The binder covers a patch of helices and loops on the eukaryotic large ribosomal subunit protein uL11z, where aspartates and glutamates lie alongside a lysine and several hydrophobic side chains.

Target sequence: MPPKLDPSQIVDVYVRVTGGEVGAASSLAPKIGPLGLAPKKIGEDIAKETAKEWKGLRVTVKLTVQNRQAKVTVVPSAAALVIKALKEPERDRKKVKNIKHNGNISFDDVTEIARIMRPRSIAKELSGTVREILGTCVSVGCTVDGKDPKDIQQEIQDGEVEIPEN

Starting minibinder, 68 residues: GARERARRQVEGIEEVLRSGSYRGSLLSTPFMIRSSELVLRKVPDDADLQRRARENIAELERELRRLQ

The predicted pose of the binder on its target:
């Protein structure tokens, strides 16, 4: 039977993918088949869009569907951004350089990630979003400029670390 | 407590400086200086941590001058 939706209407569909990999059509088909999209082609488009900067990282993509076509936009998670800033591909984290620590990123990286995530943060100020990114650093297991991210969170709350306004 | 937390902060910055390849930026270097100054204020009676924090500050200040 023909589809029940007006093809000219815009529909957003969110899917989680591994960057650069052509996902299984079986996981994609139920979400986009009713919208008139070819799962194999869309899977290839997703793989192409995520290959350059997100290879090997679990990311969410937004499919903006209209007129049986889809625009692919990457919606990175805070964890994906932190891992990308660690400068190591997820698949190649084994013993390439015999690095012995869980990784370290700069306070610059944290602040920049917070700016990227600001529109999707419920915090009212950048400092709140920075604290959220530091929470992600705790989960990832990295340090920030050599410090425990939990200590930095507390220092921000205590007013001992100055965060740029924007 | 406070001494153990201060020790971790000093050691973390020492590790960053020892790595040799990371020198920070006009944001990260002042941040690390401020963190080291907190150690001086929080544990005034610990001569070892005082000395190590001051050594970190001296090296970070040299790096900051290089960045400017």
């Amino acid at each position: 039977m023909p589809p029940k939706l007006d093809p000219s209407q815009i529909v957003d569909v969110y899917v989680r993918v591994t960057g650069g990999e052509v996902g299984a059509a079986s996981s994609l088909a139920p979400k986009i088949g009713p919208l008139g999209l070819a799962p194999k082609k869309i899977g290839e488009d997703i793989a192409k869009e995520t290959a350059k900067e997100w290879k090997g990282l679990r990311v969410t993509v937004k499919l903006t569907v209209q007129n049986r076509q889809a625009k692919v936009t990457v919606v990175p998670s805070a964890a994906a951004l932190v891992i990308k800033a660690l400068k190591e591909p997820e698949r190649d984290r084994k013993k390439v350089k015999n690095i012995k620590h869980n990784g370290n990123i700069s306070f610059d990286d944290v602040t920049e990630i917070a700016r990227i995530m600001r529109p999707r943060s419920i915090a009212k100020e950048l400092s709140g979003t920075v604290r959220e990114i530091l929470g992600t650093c705790v989960s990832v297991g990295c340090t920030v400029d050599g410090k425990d991210p939990k200590d930095i969170q507390q220092e921000i709350q205590d007013g001992e670390v100055e965060i740029p306004e924007n | 407590g406070a001494r153990e937390r201060a020790r971790r902060q000093v050691e973390g910055i020492e590790e960053v400086l020892r790595s040799g390849s990371y020198r920070g930026s006009l944001l990260s270097t002042p941040f690390m200086i401020r963190s080291s100054e907190l150690v001086l204020r929080k544990v005034p009676d610990d001569a070892d941590l005082q000395r190590r924090a001051r050594e970190n500050i001296a090296e970070l200040e040299r790096e900051l001058r290089r960045l400017q």

Every structure and outcome here is computed, with nothing measured in a lab. Each mutant makes one change to the binder and is compared with the current lead, initially the starting design.

Problem: Evaluate the effect of G12A on the binder's predicted affinity for the target.

Solution: Predicted affinity decreases. G12, in the binder's first helix, only grazes target G146, and with alanine the binder cannot be placed reliably. Glycine may allow a close approach that even a methyl group obstructs. G12 stays.

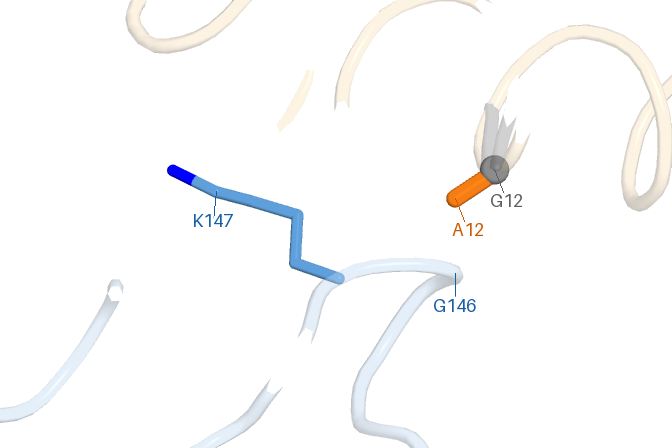
G12A laid onto the lead's pose, with the old residue in gray, the new one in orange and target G146 and K147 in blue. Only one of the repeated predictions is pictured each time, with dashes for its possible hydrogen bonds; some don't hold up in repeat predictions, and the text doesn't count them.

Problem: With S25D, is modelled binding tightened or loosened?

Solution: Loosened, by the look of the prediction. S25, in a binder loop, hydrogen-bonds to target D108, whereas the mutant has no dependable bound arrangement. Aspartate probably brings a repelling negative charge up to that carboxylate. The change is dropped.

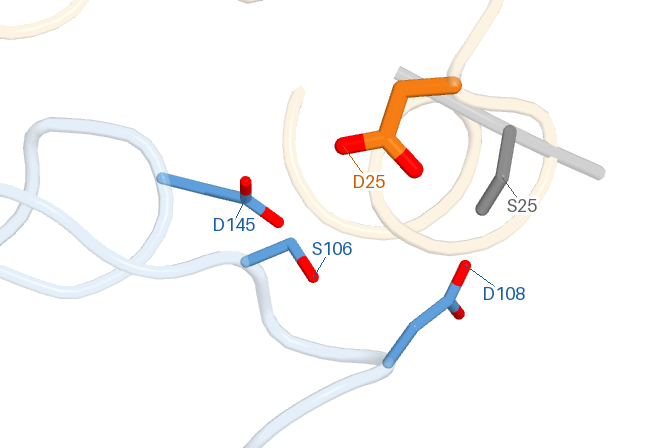
S25D laid onto the lead's pose, near target S106, D108 and D145.

Problem: Can you tell me whether L38K improves or worsens predicted binding?

Solution: It worsens predicted binding. L38, in the binder's second helix, rests against target E155 and E160. Lysine might seem a natural partner for them, yet the mutant's placement is uncertain. Leucine's fit against the glutamates' carbon stems may matter more than charge. L38 stays.

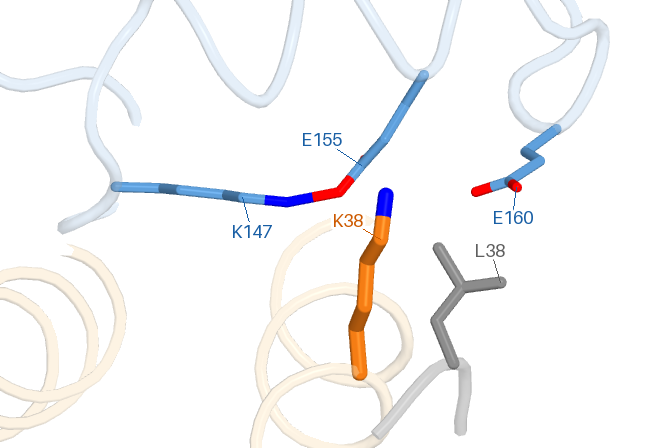
L38K with target K147, E155 and E160.

Problem: Could Y22E boost the binder's predicted hold on the target?

Solution: No, it likely reduces binding in the prediction. Binder loop residue Y22 makes no lasting contact with the target, and the mutant docks unconvincingly, so the contacts do not explain the result. Extra negative charge near an acidic surface is one possible cause. Y22 stays.

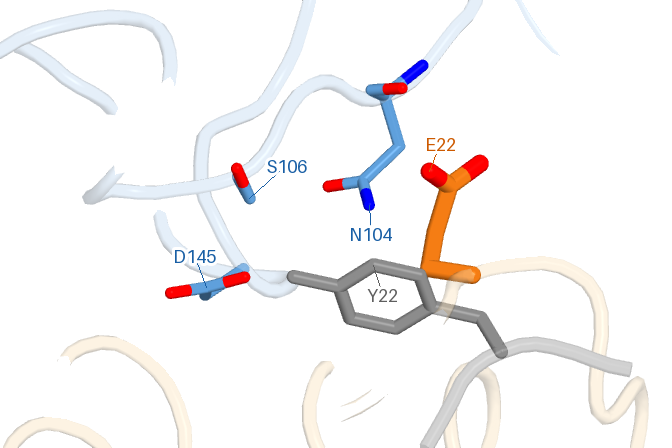
Y22E overlaid on the lead's pose, with target N104, S106 and D145.

Problem: Evaluate the effect of F31M on computed affinity.

Solution: Computed affinity decreases. From the binder's second helix, F31 nestles among target F107, I152 and V161 and also lies against D145 and K147. Methionine yields no trustworthy complex. Although hydrophobic, its slim, flexible chain probably fills this space less well than a broad, rigid ring. F31 stays.

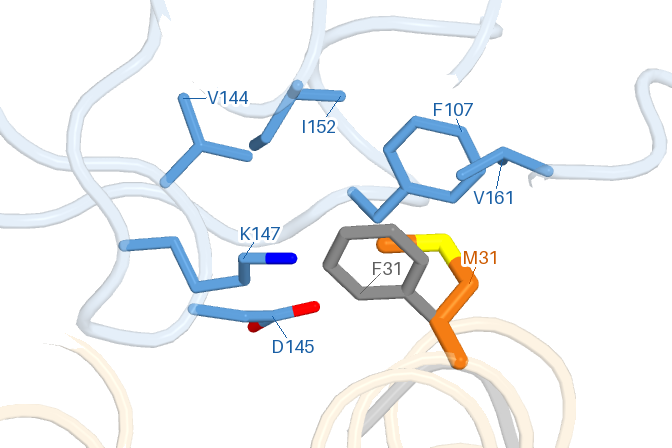
F31M overlaid on the lead's pose, among target F107, V144, D145, K147, I152 and V161.

Problem: With S28K, is predicted binding tightened or loosened?

Solution: Loosened, going by the model. S28, in the binder's second helix, hydrogen-bonds to target D145 and the backbone of target F107. With lysine, no clear binding position emerges. The site seems to need a small hydroxyl-bearing residue, leaving little room for a long chain despite the nearby acids. S28 stays.

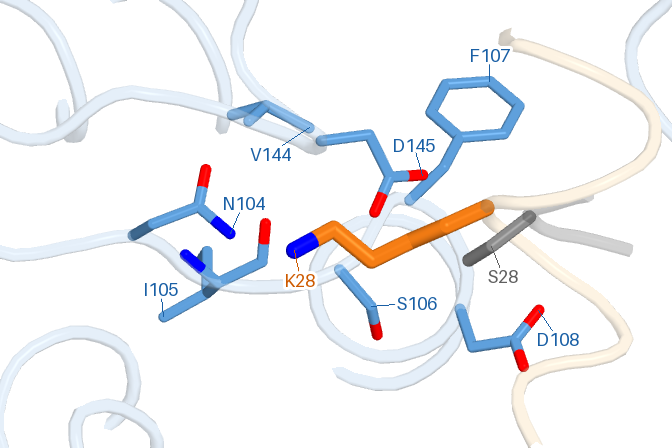
S28K laid onto the lead's pose, with target residues including F107, D108 and D145.

Problem: Can you tell me whether L38N improves or worsens modelled binding?

Solution: It worsens modelled binding. Where leucine leans on target E155 and E160, asparagine leaves the binder's position in doubt. Its compact polar amide presumably offers too little nonpolar surface for that packing. The current lead stands.

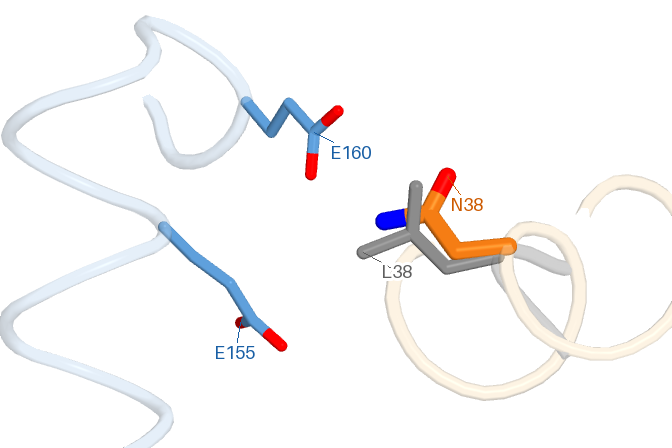
L38N laid onto the lead's pose, beside target E155 and E160.

Problem: Could L27E boost the binder's expected affinity?

Solution: No, it is expected to reduce binding. L27, early in the binder's second helix, sits against target F107 and D108, and the mutant cannot be docked with confidence. Glutamate is plausibly a poor neighbor for both, being charged beside the ring and repelled by the acid. L27 stays.

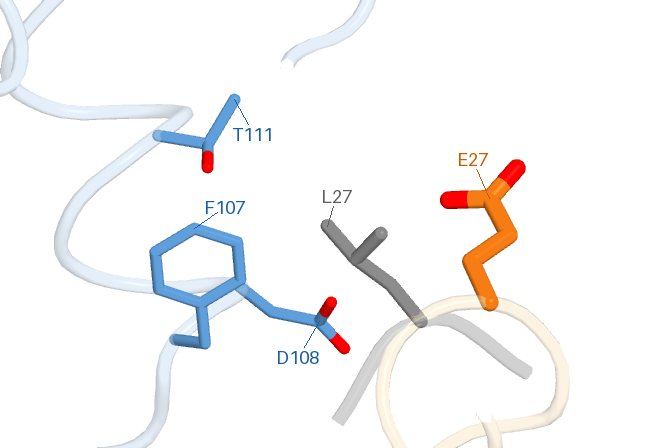
L27E overlaid on the lead's pose, near target F107, D108 and T111.

Problem: Evaluate the effect of L38V on predicted affinity.

Solution: Predicted affinity decreases. The lead's packing against target E155 and E160 gives way to an uncertain complex. Valine is hydrophobic too, but it is shorter and its branching next to the backbone suits helices less well. Either difference could matter, and the change is dropped.

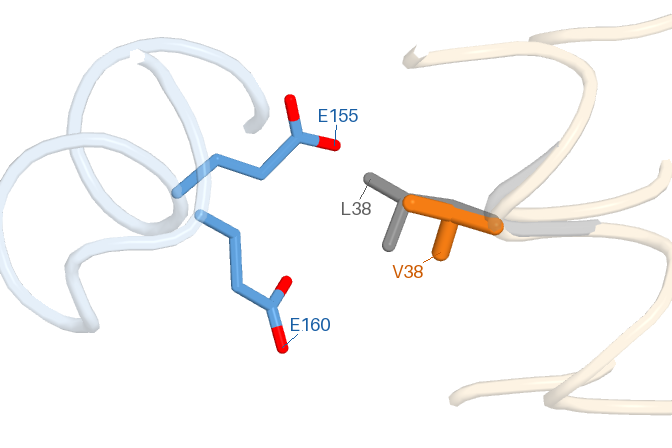
L38V overlaid on the lead's pose, beside target E155 and E160.

Problem: With S28V, is computed binding tightened or loosened?

Solution: Loosened, the prediction suggests. Valine has no hydroxyl to take over serine's hydrogen bonds to target D145 and the F107 backbone, and the mutant finds no reliable seat. Together with S28K, this suggests a snug polar site. S28 stays.

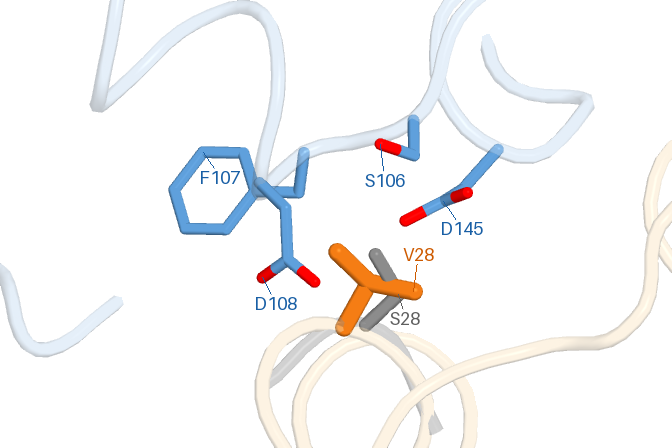
S28V laid onto the lead's pose, with target S106, F107, D108 and D145.

Problem: Can you tell me whether R5K improves or worsens predicted binding?

Solution: It improves predicted binding. R5, in the binder's first helix, forms a salt bridge with target D151, while lysine keeps the positive charge but only brushes that residue. The contacts therefore do not explain the gain. This mutant becomes the current lead.

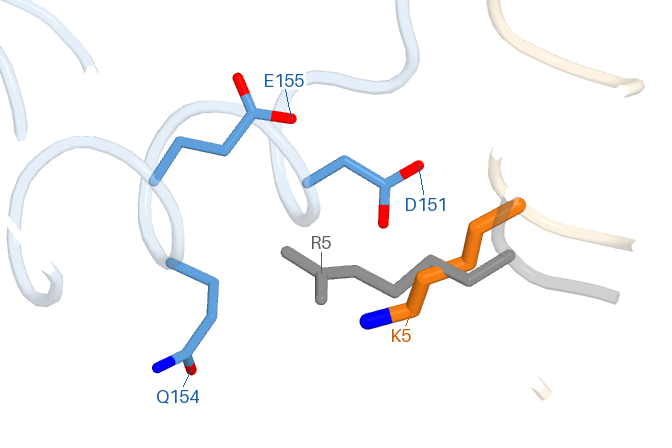
R5K with target D151, Q154 and E155.

Problem: Could S35A boost modelled binding strength?

Solution: No, modelled binding falls sharply. S35, in the binder's second helix, both touches and hydrogen-bonds to target K147, and the alanine mutant has no convincing bound position. Because alanine removes only the hydroxyl, that hydrogen bond is probably important. S35 stays.

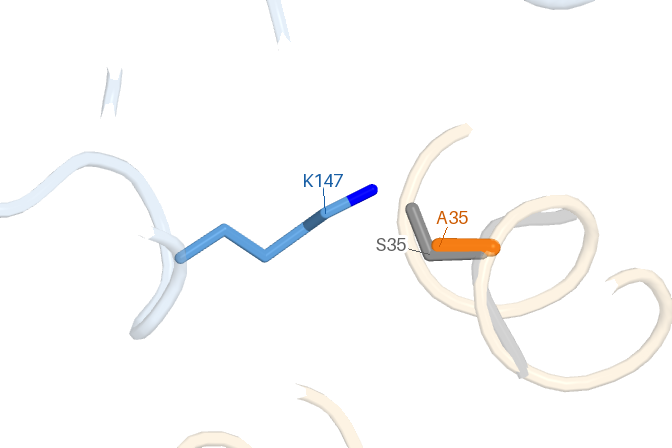
S35A laid onto the lead's pose, beside target K147.

Problem: Evaluate the effect of K42R on computed affinity.

Solution: Computed affinity increases. K42, in the binder's second helix, pairs with target E160 in the starting design but has no persistent partner in the current lead. Arginine forms a salt bridge with target E155, perhaps helped by its longer reach and broad charged tip. K42R joins R5K in the current lead.

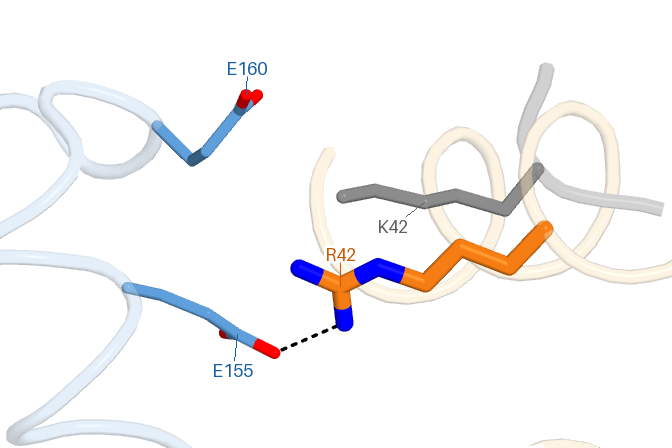
K42R with target E155 and E160.

Problem: With R42Y, is predicted binding tightened or loosened?

Solution: Greatly loosened, by the look of the model. Tyrosine cannot replace arginine's salt bridge to target E155, and the binder's placement becomes unreliable. A neutral ring seems a poor match for this acidic spot. R42 stays.

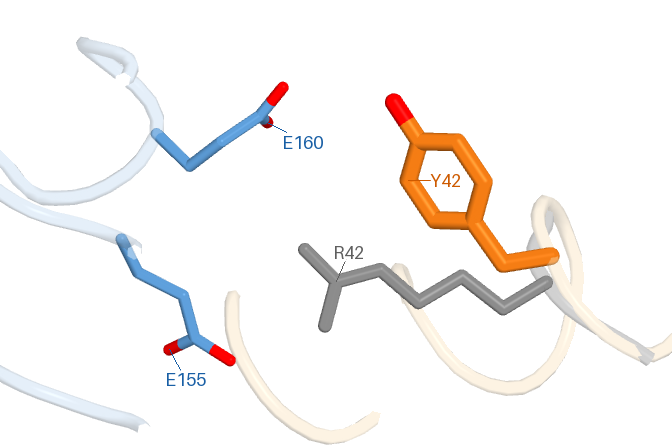
R42Y overlaid on the lead's pose, beside target E155 and E160.

Problem: Can you tell me whether L27N improves or worsens computed binding?

Solution: It worsens computed binding. In the current lead, L27 lies against target D108, T111 and P164. Asparagine touches target F107 and D108 and hydrogen-bonds to D108 and T111, but loses P164. The new bonds apparently fail to repay the lost nonpolar packing, in keeping with L27E. L27 stays.

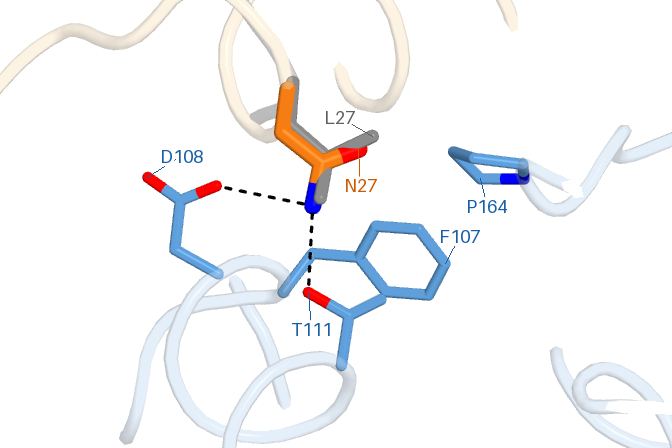
L27N with target F107, D108, T111 and P164.

Problem: Could S25K boost the binder's predicted affinity?

Solution: Yes, it is predicted to boost binding greatly. In the current lead, S25 only skims target D108, whereas lysine settles against target S106 and D108. The backbones of binder L26, L27 and S28 also gain hydrogen bonds to D108. A positive charge may help seat the start of the second helix over this carboxylate, which fits the opposite result with S25D. S25K joins the current lead.

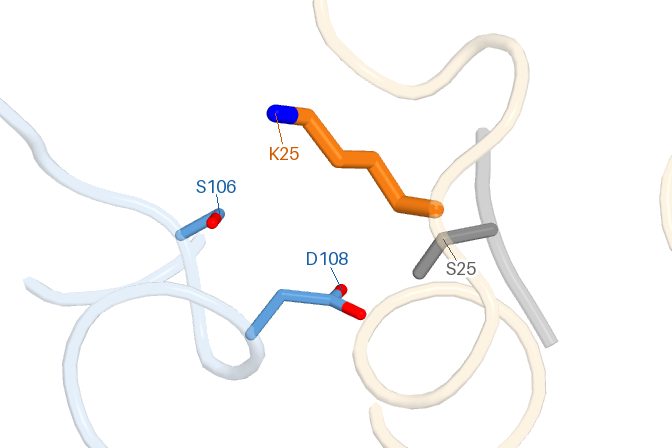
S25K with target S106 and D108.

Problem: Evaluate the effect of L38V on the predicted affinity of this new lead.

Solution: Predicted affinity decreases. Leucine rests on target E155 and E160, while valine keeps no stable contact, and binder R42 loses its salt bridge to E155. Valine seems too short, and leucine may also help hold that glutamate where arginine can meet it. L38 stays.

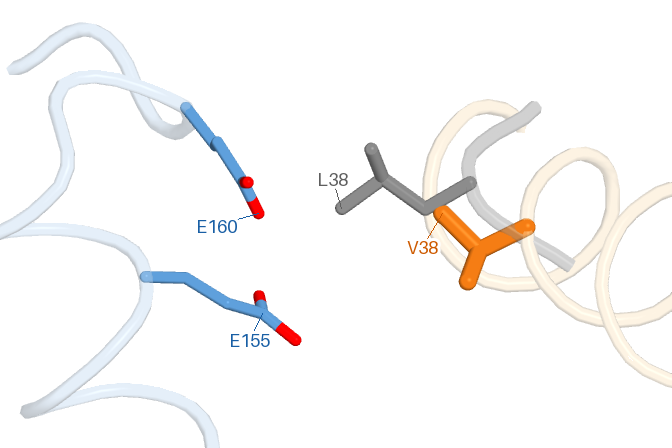
L38V with target E155 and E160.

The best design overall carries R5K, K42R and S25K. It is predicted to bind far better than the start, and its interface is modelled with confidence.

Final sequence: GAREKARRQVEGIEEVLRSGSYRGKLLSTPFMIRSSELVLRRVPDDADLQRRARENIAELERELRRLQ

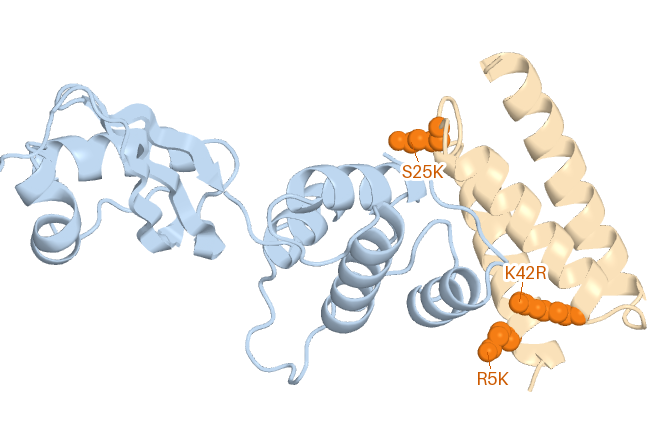
The final complex, with the target in pale blue, the binder in pale orange and the side chains changed by R5K, S25K and K42R as orange spheres.

Against this target, the predictions favor well-fitted nonpolar side chains at three binder positions: the ring of F31 among target F107, I152 and V161, L27 against target T111 and P164, and L38 along target E155 and E160. They also favor small hydroxyl-bearing residues at two others, with S28 bonding to target D108, D145 and the nearby backbone, and S35 to target K147.

Around these, the predictions favor particular positive side chains. In the final model, binder K5 pairs with target D151 and binder R42 with target E155 and E160. Binder K25 lies against target S106 and D108, and D108 also accepts hydrogen bonds from the binder's backbone.

The predictions argue against acids at binder positions 22, 25 and 27, asparagine at 27, alanine at 12 or 35, added bulk at 28, methionine at 31 and tyrosine at 42. Even on so acidic a surface, positive charge is favored only in certain places: at 28 and 38, serine and leucine are predicted to serve better than lysine.